# A minibinder against an ArpU family phage transcriptional regulator

The target was the ArpU family phage transcriptional regulator from Lactobacillus pasteurii DSM 23907 = CRBIP 24.76.

Target sequence: MGIDDIETTKNVKSFFESDFWHYVQQGGIHPNQLSSPQLDGISAHTNINGLESSLINQMNKADRAQYLATTILIALFDCSDFEYERHKTIMHRLFVKHMTQEQVCISLNFSQYQLRKQLTLGCIEFAERLNYWRIKRDATELPNLIVEKTNDI

Starting binder: MTPEESKAYYRELNRLGKEAMFRLKEKNYKETFLLLMELFDLMDKFRPGFDQEIYDRIAEIKRRLTS

In silico complex, binder last:
Amino acid sequence: MGIDDIETTKNVKSFFESDFWHYVQQGGIHPNQLSSPQLDGISAHTNINGLESSLINQMNKADRAQYLATTILIALFDCSDFEYERHKTIMHRLFVKHMTQEQVCISLNFSQYQLRKQLTLGCIEFAERLNYWRIKRDATELPNLIVEKTNDI
Amino acid sequence: MTPEESKAYYRELNRLGKEAMFRLKEKNYKETFLLLMELFDLMDKFRPGFDQEIYDRIAEIKRRLTS
Repeated sequence: MGIDDIETTKNVKSFFESDFWHYVQQGGIHPNQLSSPQLDGISAHTNINGLESSLINQMNKADRAQYLATTILIALFDCSDFEYERHKTIMHRLFVKHMTQEQVCISLNFSQYQLRKQLTLGCIEFAERLNYWRIKRDATELPNLIVEKTNDI
Repeated sequence: MTPEESKAYYRELNRLGKEAMFRLKEKNYKETFLLLMELFDLMDKFRPGFDQEIYDRIAEIKRRLTS
């Protein structure tokens, strides 16, 4: 039972192009505000006593989105990044920092061929790590991006 | 990397790693996300050469953040 490299890679790319950023936006996270003071307005007063209301539901959605977005980064952090395999760095630069493939090749001293090869391998690895972490962290809103070969070809 | 650069890198890696672990334990996922983004940027600078102390520290940070 093998993994469909092409379809799994497509799923990972699509995930980073949409779902990931939806959680970041829904969680109120601005990636370029690290030098800012604490982005307040979060549940600084956690005095929840089981109340159910639309306000609590809205706060829970943002907190949940932050949890999911963080889980995605943990899965990316868990990817290989040593020696000739720079999977975490490649995906971080392409999908999160929005560098072009040419910029990434220059920055890592990779050929276009090596980048394409390691990107495919990295996407497969990420899909496996995300599937592990989504289950372990009870973050099942995150999808299983793995596509298995279903034909005997 | 010079010894001075390596020492500064190790210190910053420690600072970000410890802070990320702390915020994650607090369930402050917004700050954890931002700190992980900083860690990624710092780790992108690590060359896959043989600085065993930095390598070991990165591995330890991974273990703690994934436990």

All structures and changes in binding described here were predicted computationally, and none was measured in an experiment.

## Helices 3 and 1

Changing the binder's Lys62 to Tyr, in helix 3, made the modelled interface deteriorate sharply. The lysine had rested against target Phe77 and hydrogen bonded to the backbone of target Cys79. The tyrosine still reached Phe77 but bonded to target Asp78 instead, while binder Asp44 lost its links to target Lys88 and Thr89. A rigid ring may fit this edge less well than a flexible chain. The starting design remained the parent.

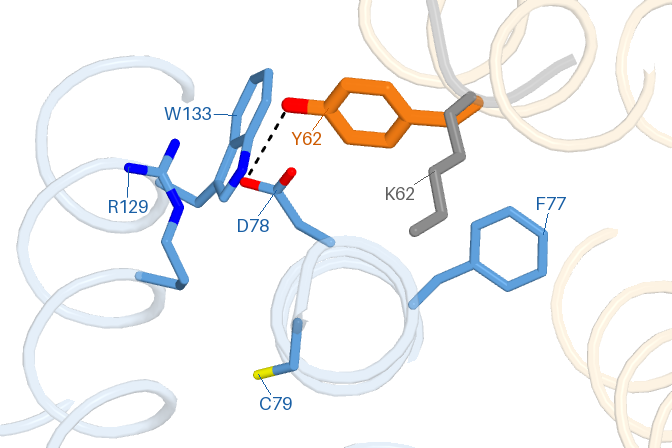
Binder Lys62 to Tyr, with the old side chain in gray, the new one in orange and target residues, including Phe77, Asp78 and Cys79, in blue. Only one of the repeated predictions is pictured each time, with dashes for its possible hydrogen bonds; the text goes by what most predictions agree on, which may be fewer bonds.

The mutant with Leu16 to Lys, in helix 1, was expected to be a stronger binder and became the parent. Neither side chain touched the target consistently, so the effect was presumably indirect. The binder shifted, bringing its Tyr10 into a hydrogen bond with target Asp81 and its Lys18 against target Asp78. Binder Asp44 moved away from the like charge of Asp81 and again lost its links to target Lys88 and Thr89, which suggested those links were dispensable.

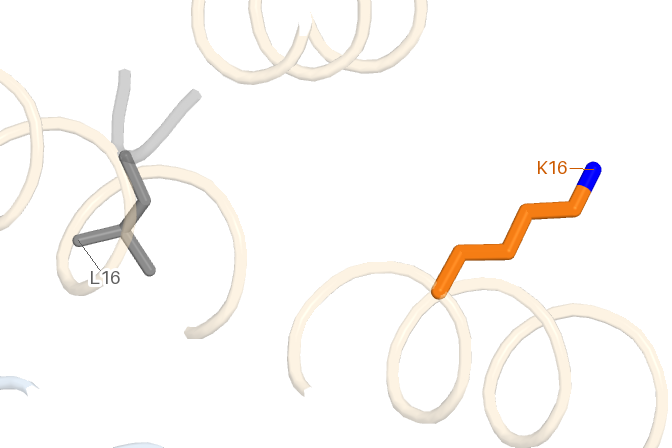
Binder Leu16 to Lys, with the old binder overlaid on the new pose and no target residue near enough to draw.

## Helix 2 and the adjoining face of helix 1

Phe22 to Tyr in helix 1, together with Lys30 to His in helix 2, left predicted binding about the same, and the parent was kept. The tyrosine stayed against target Tyr132 and Trp133 and added hydrogen bonds to target Asp78 and Arg129. The histidine held on to target Gln66 but gave up the lysine's contacts with target Gly28, Ile29 and Leu34. A gain at one site may have offset a loss at the other.

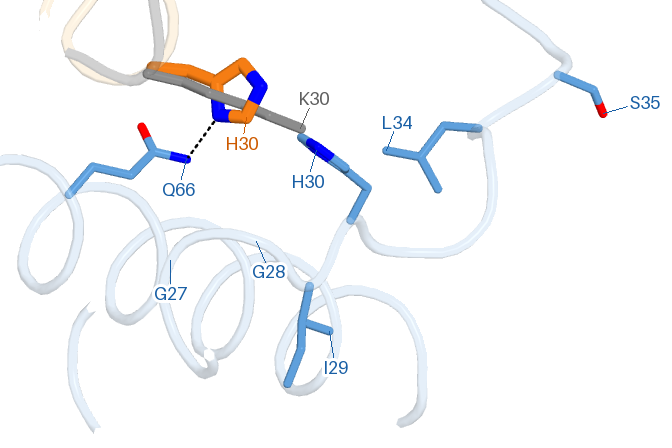
Binder Lys30 to His, with target Gly28, Ile29, Leu34 and Gln66.

When Lys30 to Leu was paired with Phe40 to Leu, both in helix 2, the modelled interface deteriorated greatly, and the binder docked differently. Leucine at 30 could not make the lysine's hydrogen bond to the backbone of target Gly28. Binder Phe40 had filled a pocket formed by target Leu73, Leu76, Phe77, Lys88 and His92, whereas its replacement only grazed Lys88. This mutant alone could not show which substitution was responsible.

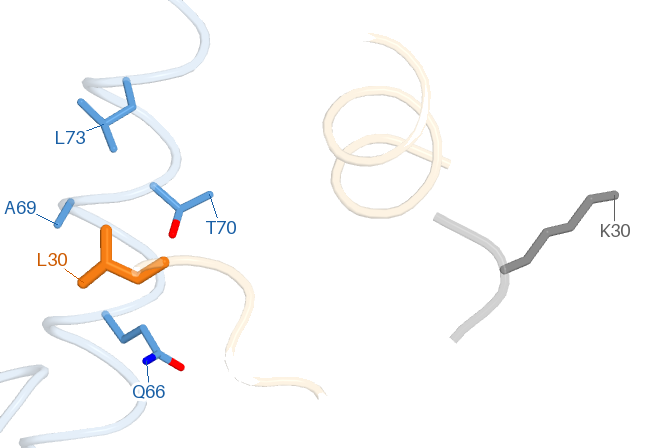
Binder Lys30 to Leu near target Gln66, Ala69, Thr70 and Leu73, with the old binder overlaid on the new pose.

With Asn14 to Gln in helix 1 and Leu36 to Ile in helix 2, the modelled interface improved, and both substitutions were carried into the parent. The asparagine had scarcely reached the target. Glutamine, one methylene longer, lay against target Phe77 and Lys88, hydrogen bonding to the backbone of Phe77 and to Lys88. Binder residue 36 touched target Leu73 both before and after. The added reach at 14 was a plausible cause, although neither substitution was tested alone.

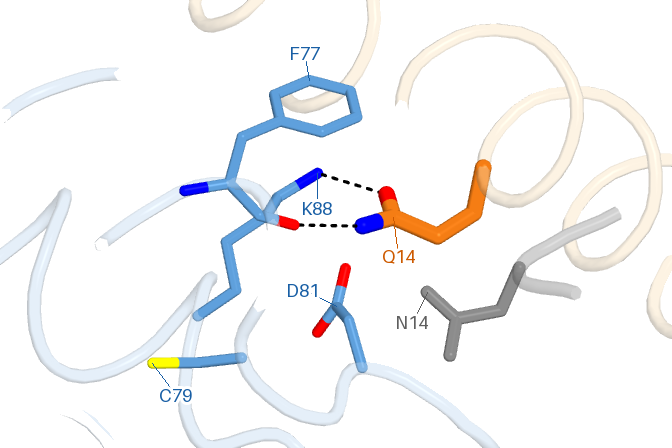
Binder Asn14 to Gln, with target Phe77, Cys79, Asp81 and Lys88.

Combining Phe22 to Arg with Leu34 to Asn gave what was expected to be a much weaker binder. The ring at 22 had leaned on target Trp133 and Lys136, but the arginine found no lasting partner. In helix 2, the leucine had sat against target Gln33 and Leu34, while the polar asparagine only brushed target residues 29 to 31. The binder shifted, probably because two nonpolar contacts were removed at once.

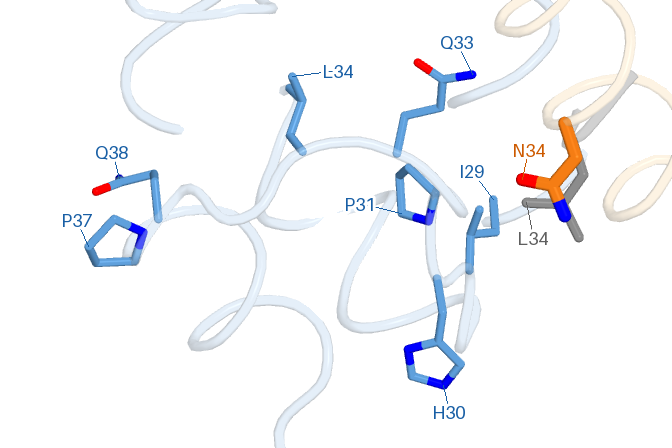
Binder Leu34 to Asn, with target Ile29, His30, Pro31, Gln33 and Leu34.

Phe40 to Ser, on its own, caused a large deterioration of the modelled interface. The serine touched target Phe77 and hydrogen bonded to target Lys88, but no longer reached the pocket's Leu73, Leu76 or His92. Binder Gln14 also lost its hold on Phe77. A new polar bond apparently could not make up for leaving a largely hydrophobic pocket unfilled.

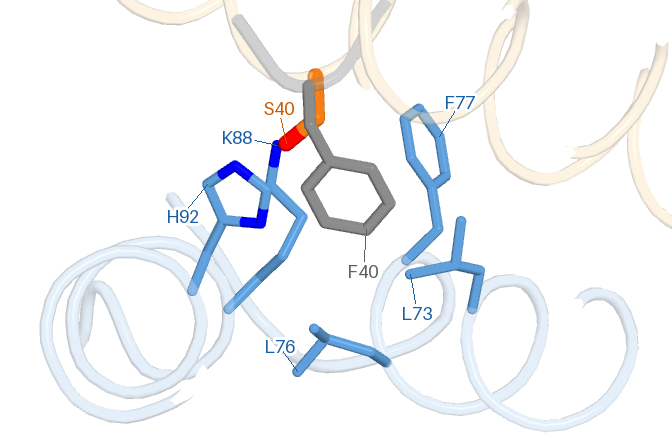
Binder Phe40 to Ser, among target Leu73, Leu76, Phe77, Lys88 and His92.

A mutant carrying only Phe22 to Arg was expected to be a weaker binder than the parent. Contact with target Trp133 and Lys136 disappeared again, the binder shifted, and its Tyr10 and Arg11 left target Asp81 and Phe82. A positive charge may be unwelcome near target Lys136 and Arg137, at a site where both aromatic side chains had fitted. The milder loss suggested that Leu34 to Asn had added to the damage in the double mutant.

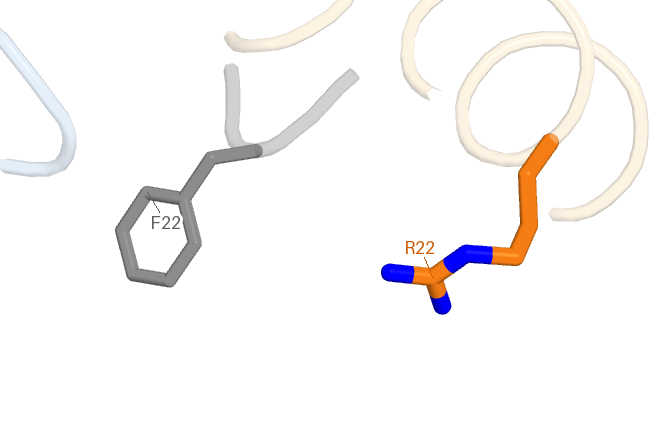
Binder Phe22 to Arg, with the old binder superimposed on the new pose and no target residue within drawing range.

## The helix 2 pocket and the rim

Glu31 to Lys with Phe40 to Asn, both in helix 2, was predicted to weaken binding severely. The mutant could not be placed reliably on the target, so its contacts could not be read. In the parent, Glu31 had touched target Leu39 and Phe40 had occupied the pocket. A small polar residue at 40 may have done harm as serine had, but the charge reversal at 31 could also have contributed.

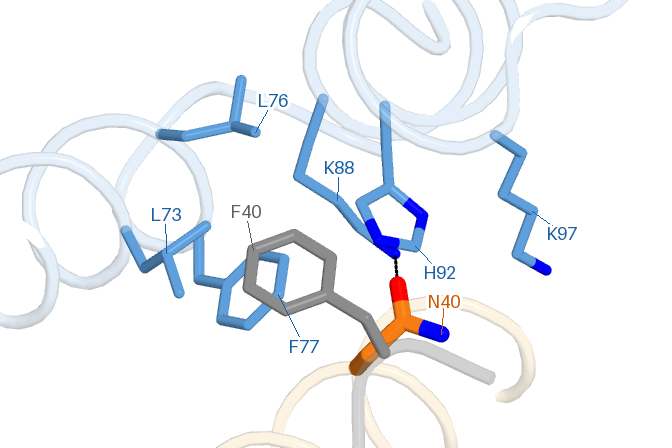
Binder Phe40 to Asn, with target Leu73, Leu76, Phe77, Lys88, His92 and Lys97.

The modelled interface deteriorated with Leu35 to Trp, in helix 2. The leucine had made no regular contact with the target, and the much larger tryptophan merely skimmed target Leu39. Elsewhere, binder Gln14 lost its hydrogen bond to target Lys88. The contacts explained little, though the extra bulk may have disturbed the packing of the binder's own helices.

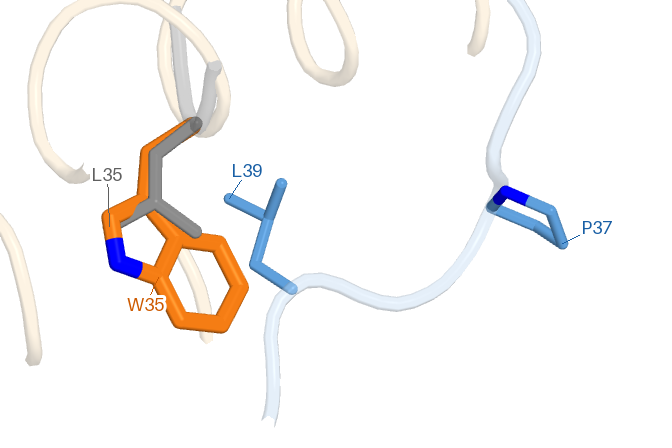
Binder Leu35 to Trp, beside target Pro37 and Leu39.

Ala59 to Glu, in helix 3, made no appreciable difference to predicted binding and was not adopted. Neither residue engaged the target, so the added negative charge presumably sat where it could neither help nor interfere.

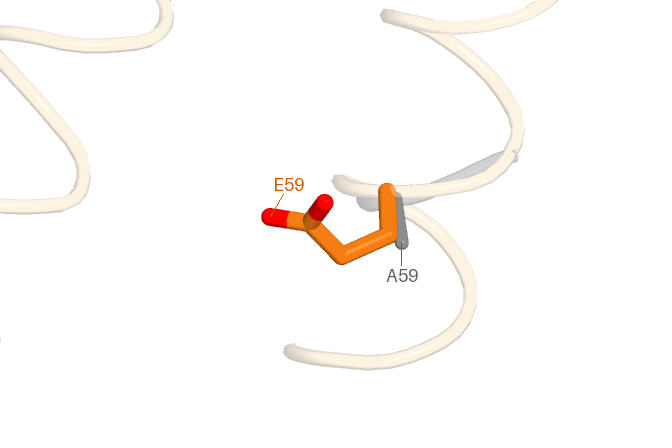
Binder Ala59 to Glu, with no target residue close enough to show.

After Phe40 to Ile, the mutant was expected to bind about as well as the parent, which was retained. The isoleucine touched only Phe77 and His92 of the target pocket, while binder Gln14 gained a hydrogen bond to the backbone of target Cys79 and binder Asp44 met His92. Set beside the serine mutant, this suggested that hydrophobic bulk mattered more at 40 than an aromatic ring.

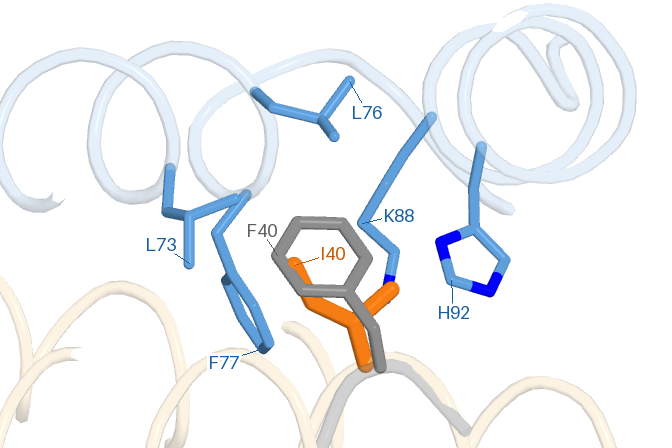
Binder Phe40 to Ile, among target Leu73, Leu76, Phe77, Lys88 and His92.

Asn28 to Arg, in the loop before helix 2, together with Leu35 to Gly, made the modelled interface deteriorate badly. No reliable arrangement of the complex emerged. The asparagine had only grazed target Ile42 and the leucine had no steady partner, so lost contacts did not account for the result. Glycine in mid-helix may have destabilized the binder, although an effect of the arginine could not be excluded.

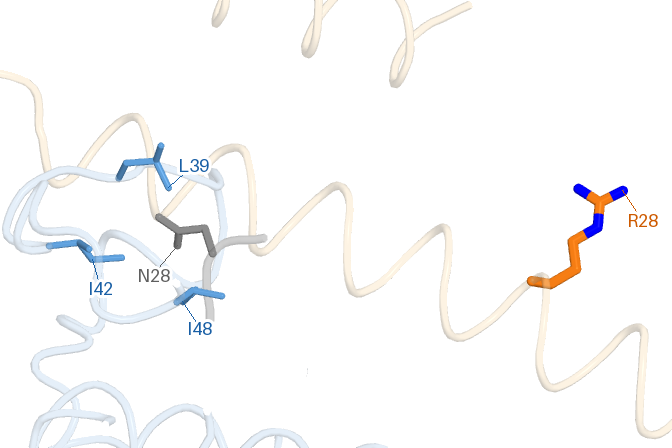
Binder Asn28 to Arg near target Leu39, Ile42 and Ile48, with the mutant overlaid on the parent's pose.

Predicted binding held level with Arg11 to Glu in helix 1 and Tyr29 to His in helix 2, and neither was kept. The glutamate preserved the contact with target Phe82 and added a hydrogen bond to the backbone of target Glu83, which also formed a salt bridge with binder Lys7. The histidine covered target Asp63, Gln66 and Tyr67 as the tyrosine had. Both replacements seemed able to fill the old roles, but the extra polar bonds brought no net benefit.

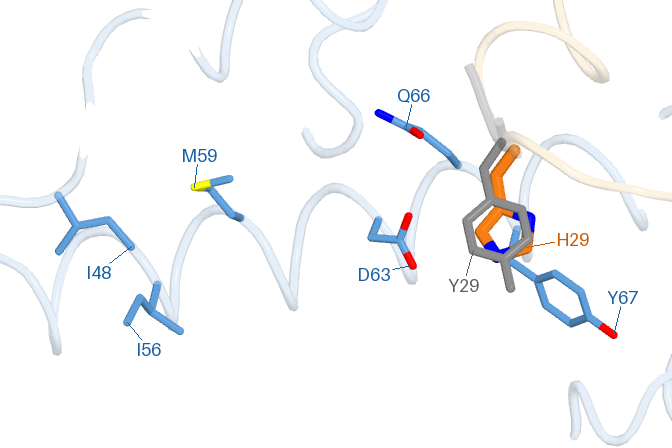
Binder Tyr29 to His, with target residues including Asp63, Gln66 and Tyr67.

Phe40 to Leu, this time alone, left the modelled interface about as good as before, and the parent stayed in place. The leucine lost touch with target Leu73 and Leu76 but retained target Phe77, Lys88 and His92. This agreed with the isoleucine result. It also pointed to Lys30 to Leu as the likelier problem in the earlier pair, though that mutant had come from a different parent.

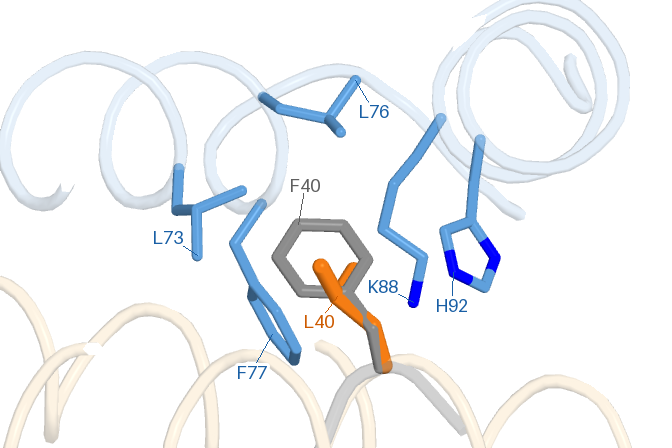
Binder Phe40 to Leu, among target Leu73, Leu76, Phe77, Lys88 and His92.

## Contacts with the target's loops

A much weaker binder was expected from Arg11 to Lys combined with Arg57 to Asn. Although it kept the positive charge, the lysine lost the contact with target Phe82, and the asparagine in helix 3 lost a faint one with target Pro37. The binder shifted, breaking the hydrogen bonds from its Tyr10 to target Asp81 and from its Gln14 to target Phe77. Since glutamate had been tolerated at 11, contact with Phe82 may have mattered more than charge, but the two substitutions were not separated.

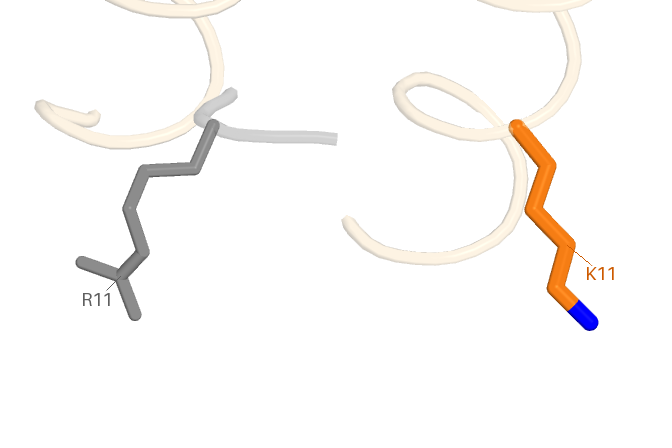
Binder Arg11 to Lys, with the old binder overlaid on the new pose and no target residue near enough to draw.

Arg11 to Ala with Glu26 to Gln caused the modelled interface to deteriorate steeply. The alanine did not reach target Phe82. In the binder's loop, Glu26 had lain against target Tyr67 and formed a salt bridge with target Arg137, and the neutral glutamine did neither. The binder moved, and its Tyr10 and Gln14 lost the same hydrogen bonds as in the preceding mutant. Either substitution, or both, could have been responsible.

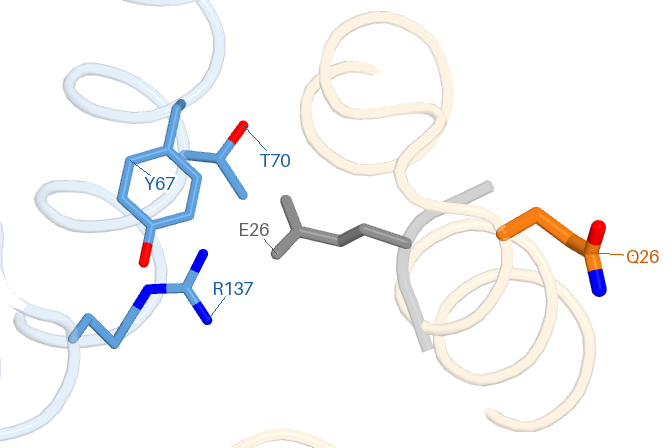
Binder Glu26 to Gln, with target Tyr67, Thr70 and Arg137.

The mutant with Met43 to Phe, late in helix 2, was expected to be a far weaker binder. The methionine had rested on target Phe77, whereas the ring sat against target Asp81 and Lys88. As the binder shifted, its Tyr10 and Arg11 lost target Asp81 and Phe82. The rigid ring probably crowded the place where helix 1 met this target loop.

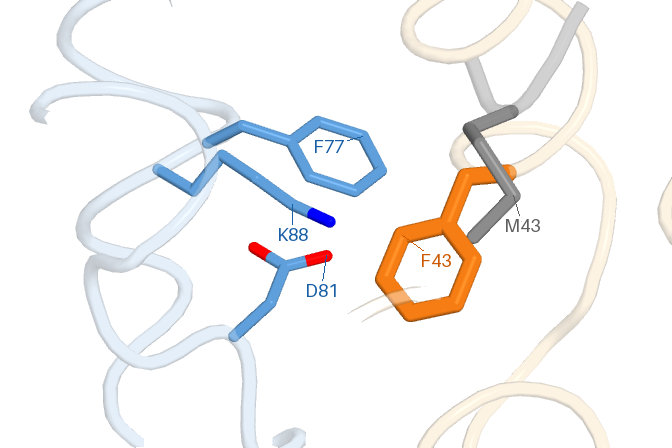
Binder Met43 to Phe, with target Phe77, Asp81 and Lys88.

Met37 to Val and Glu38 to Val, neighbours in helix 2, left predicted binding essentially unchanged and were not carried forward. The shorter side chain at 37 kept target Leu34, lost target Leu73 and Val96, and picked up target Pro37. The valine at 38 stayed on Pro37 and added target Leu39. New nonpolar contact with this loop may have balanced what was lost on the target's helices.

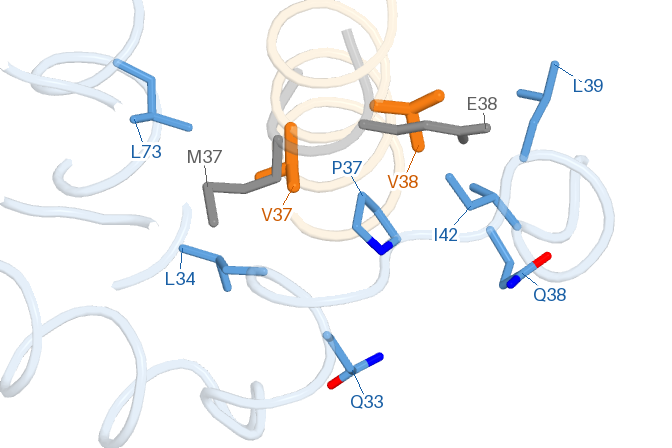
Binder Met37 to Val and Glu38 to Val, with target residues including Leu34, Pro37, Leu39 and Leu73.

## The whole interface

The best design overall carried Asn14 to Gln, Leu16 to Lys and Leu36 to Ile. It was expected to be a stronger binder than the starting design, and its interface was predicted with confidence.

Final binder: MTPEESKAYYRELQRKGKEAMFRLKEKNYKETFLLIMELFDLMDKFRPGFDQEIYDRIAEIKRRLTS

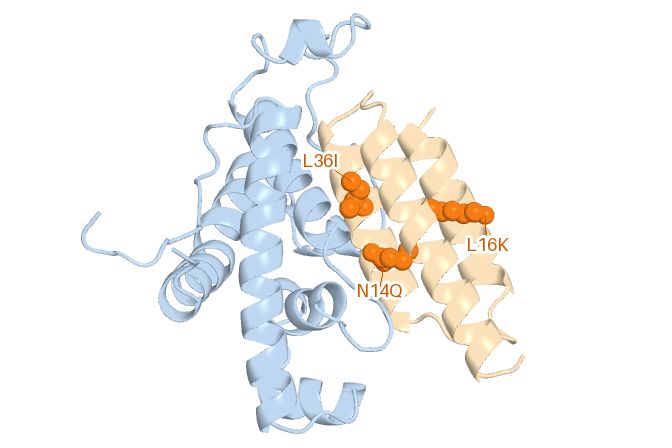
The final complex, with the target in pale blue, the binder in pale orange and the side chains that differ from the start as orange spheres.

The predictions favored a hydrophobic face on helix 2, with binder Phe33, Ile36, Met37, Leu39, Phe40 and Met43 covering the surface around target Leu73 and Phe77. Position 40 needed a sizeable nonpolar side chain, with Phe, Ile and Leu about equal, while flexible Met was preferred to Phe at 43.

Around that core, the favored binder had Gln14 reaching target Phe77 and Lys88, Tyr10 and residue 11 holding target Asp81 and Phe82, and an aromatic ring at 22 against target Trp133. Lys was preferred to Leu at 16 despite making no steady contact. Less certainly, because the evidence came from double mutants, the predictions favored keeping binder Glu26 for its salt bridge, Lys30 for its hydrogen bonds and Leu34 for its packing.

The binder substitutions to avoid were a small polar residue at 40, Arg at 22, bulky rings at 35, 43 or 62, and probably Gly within helix 2.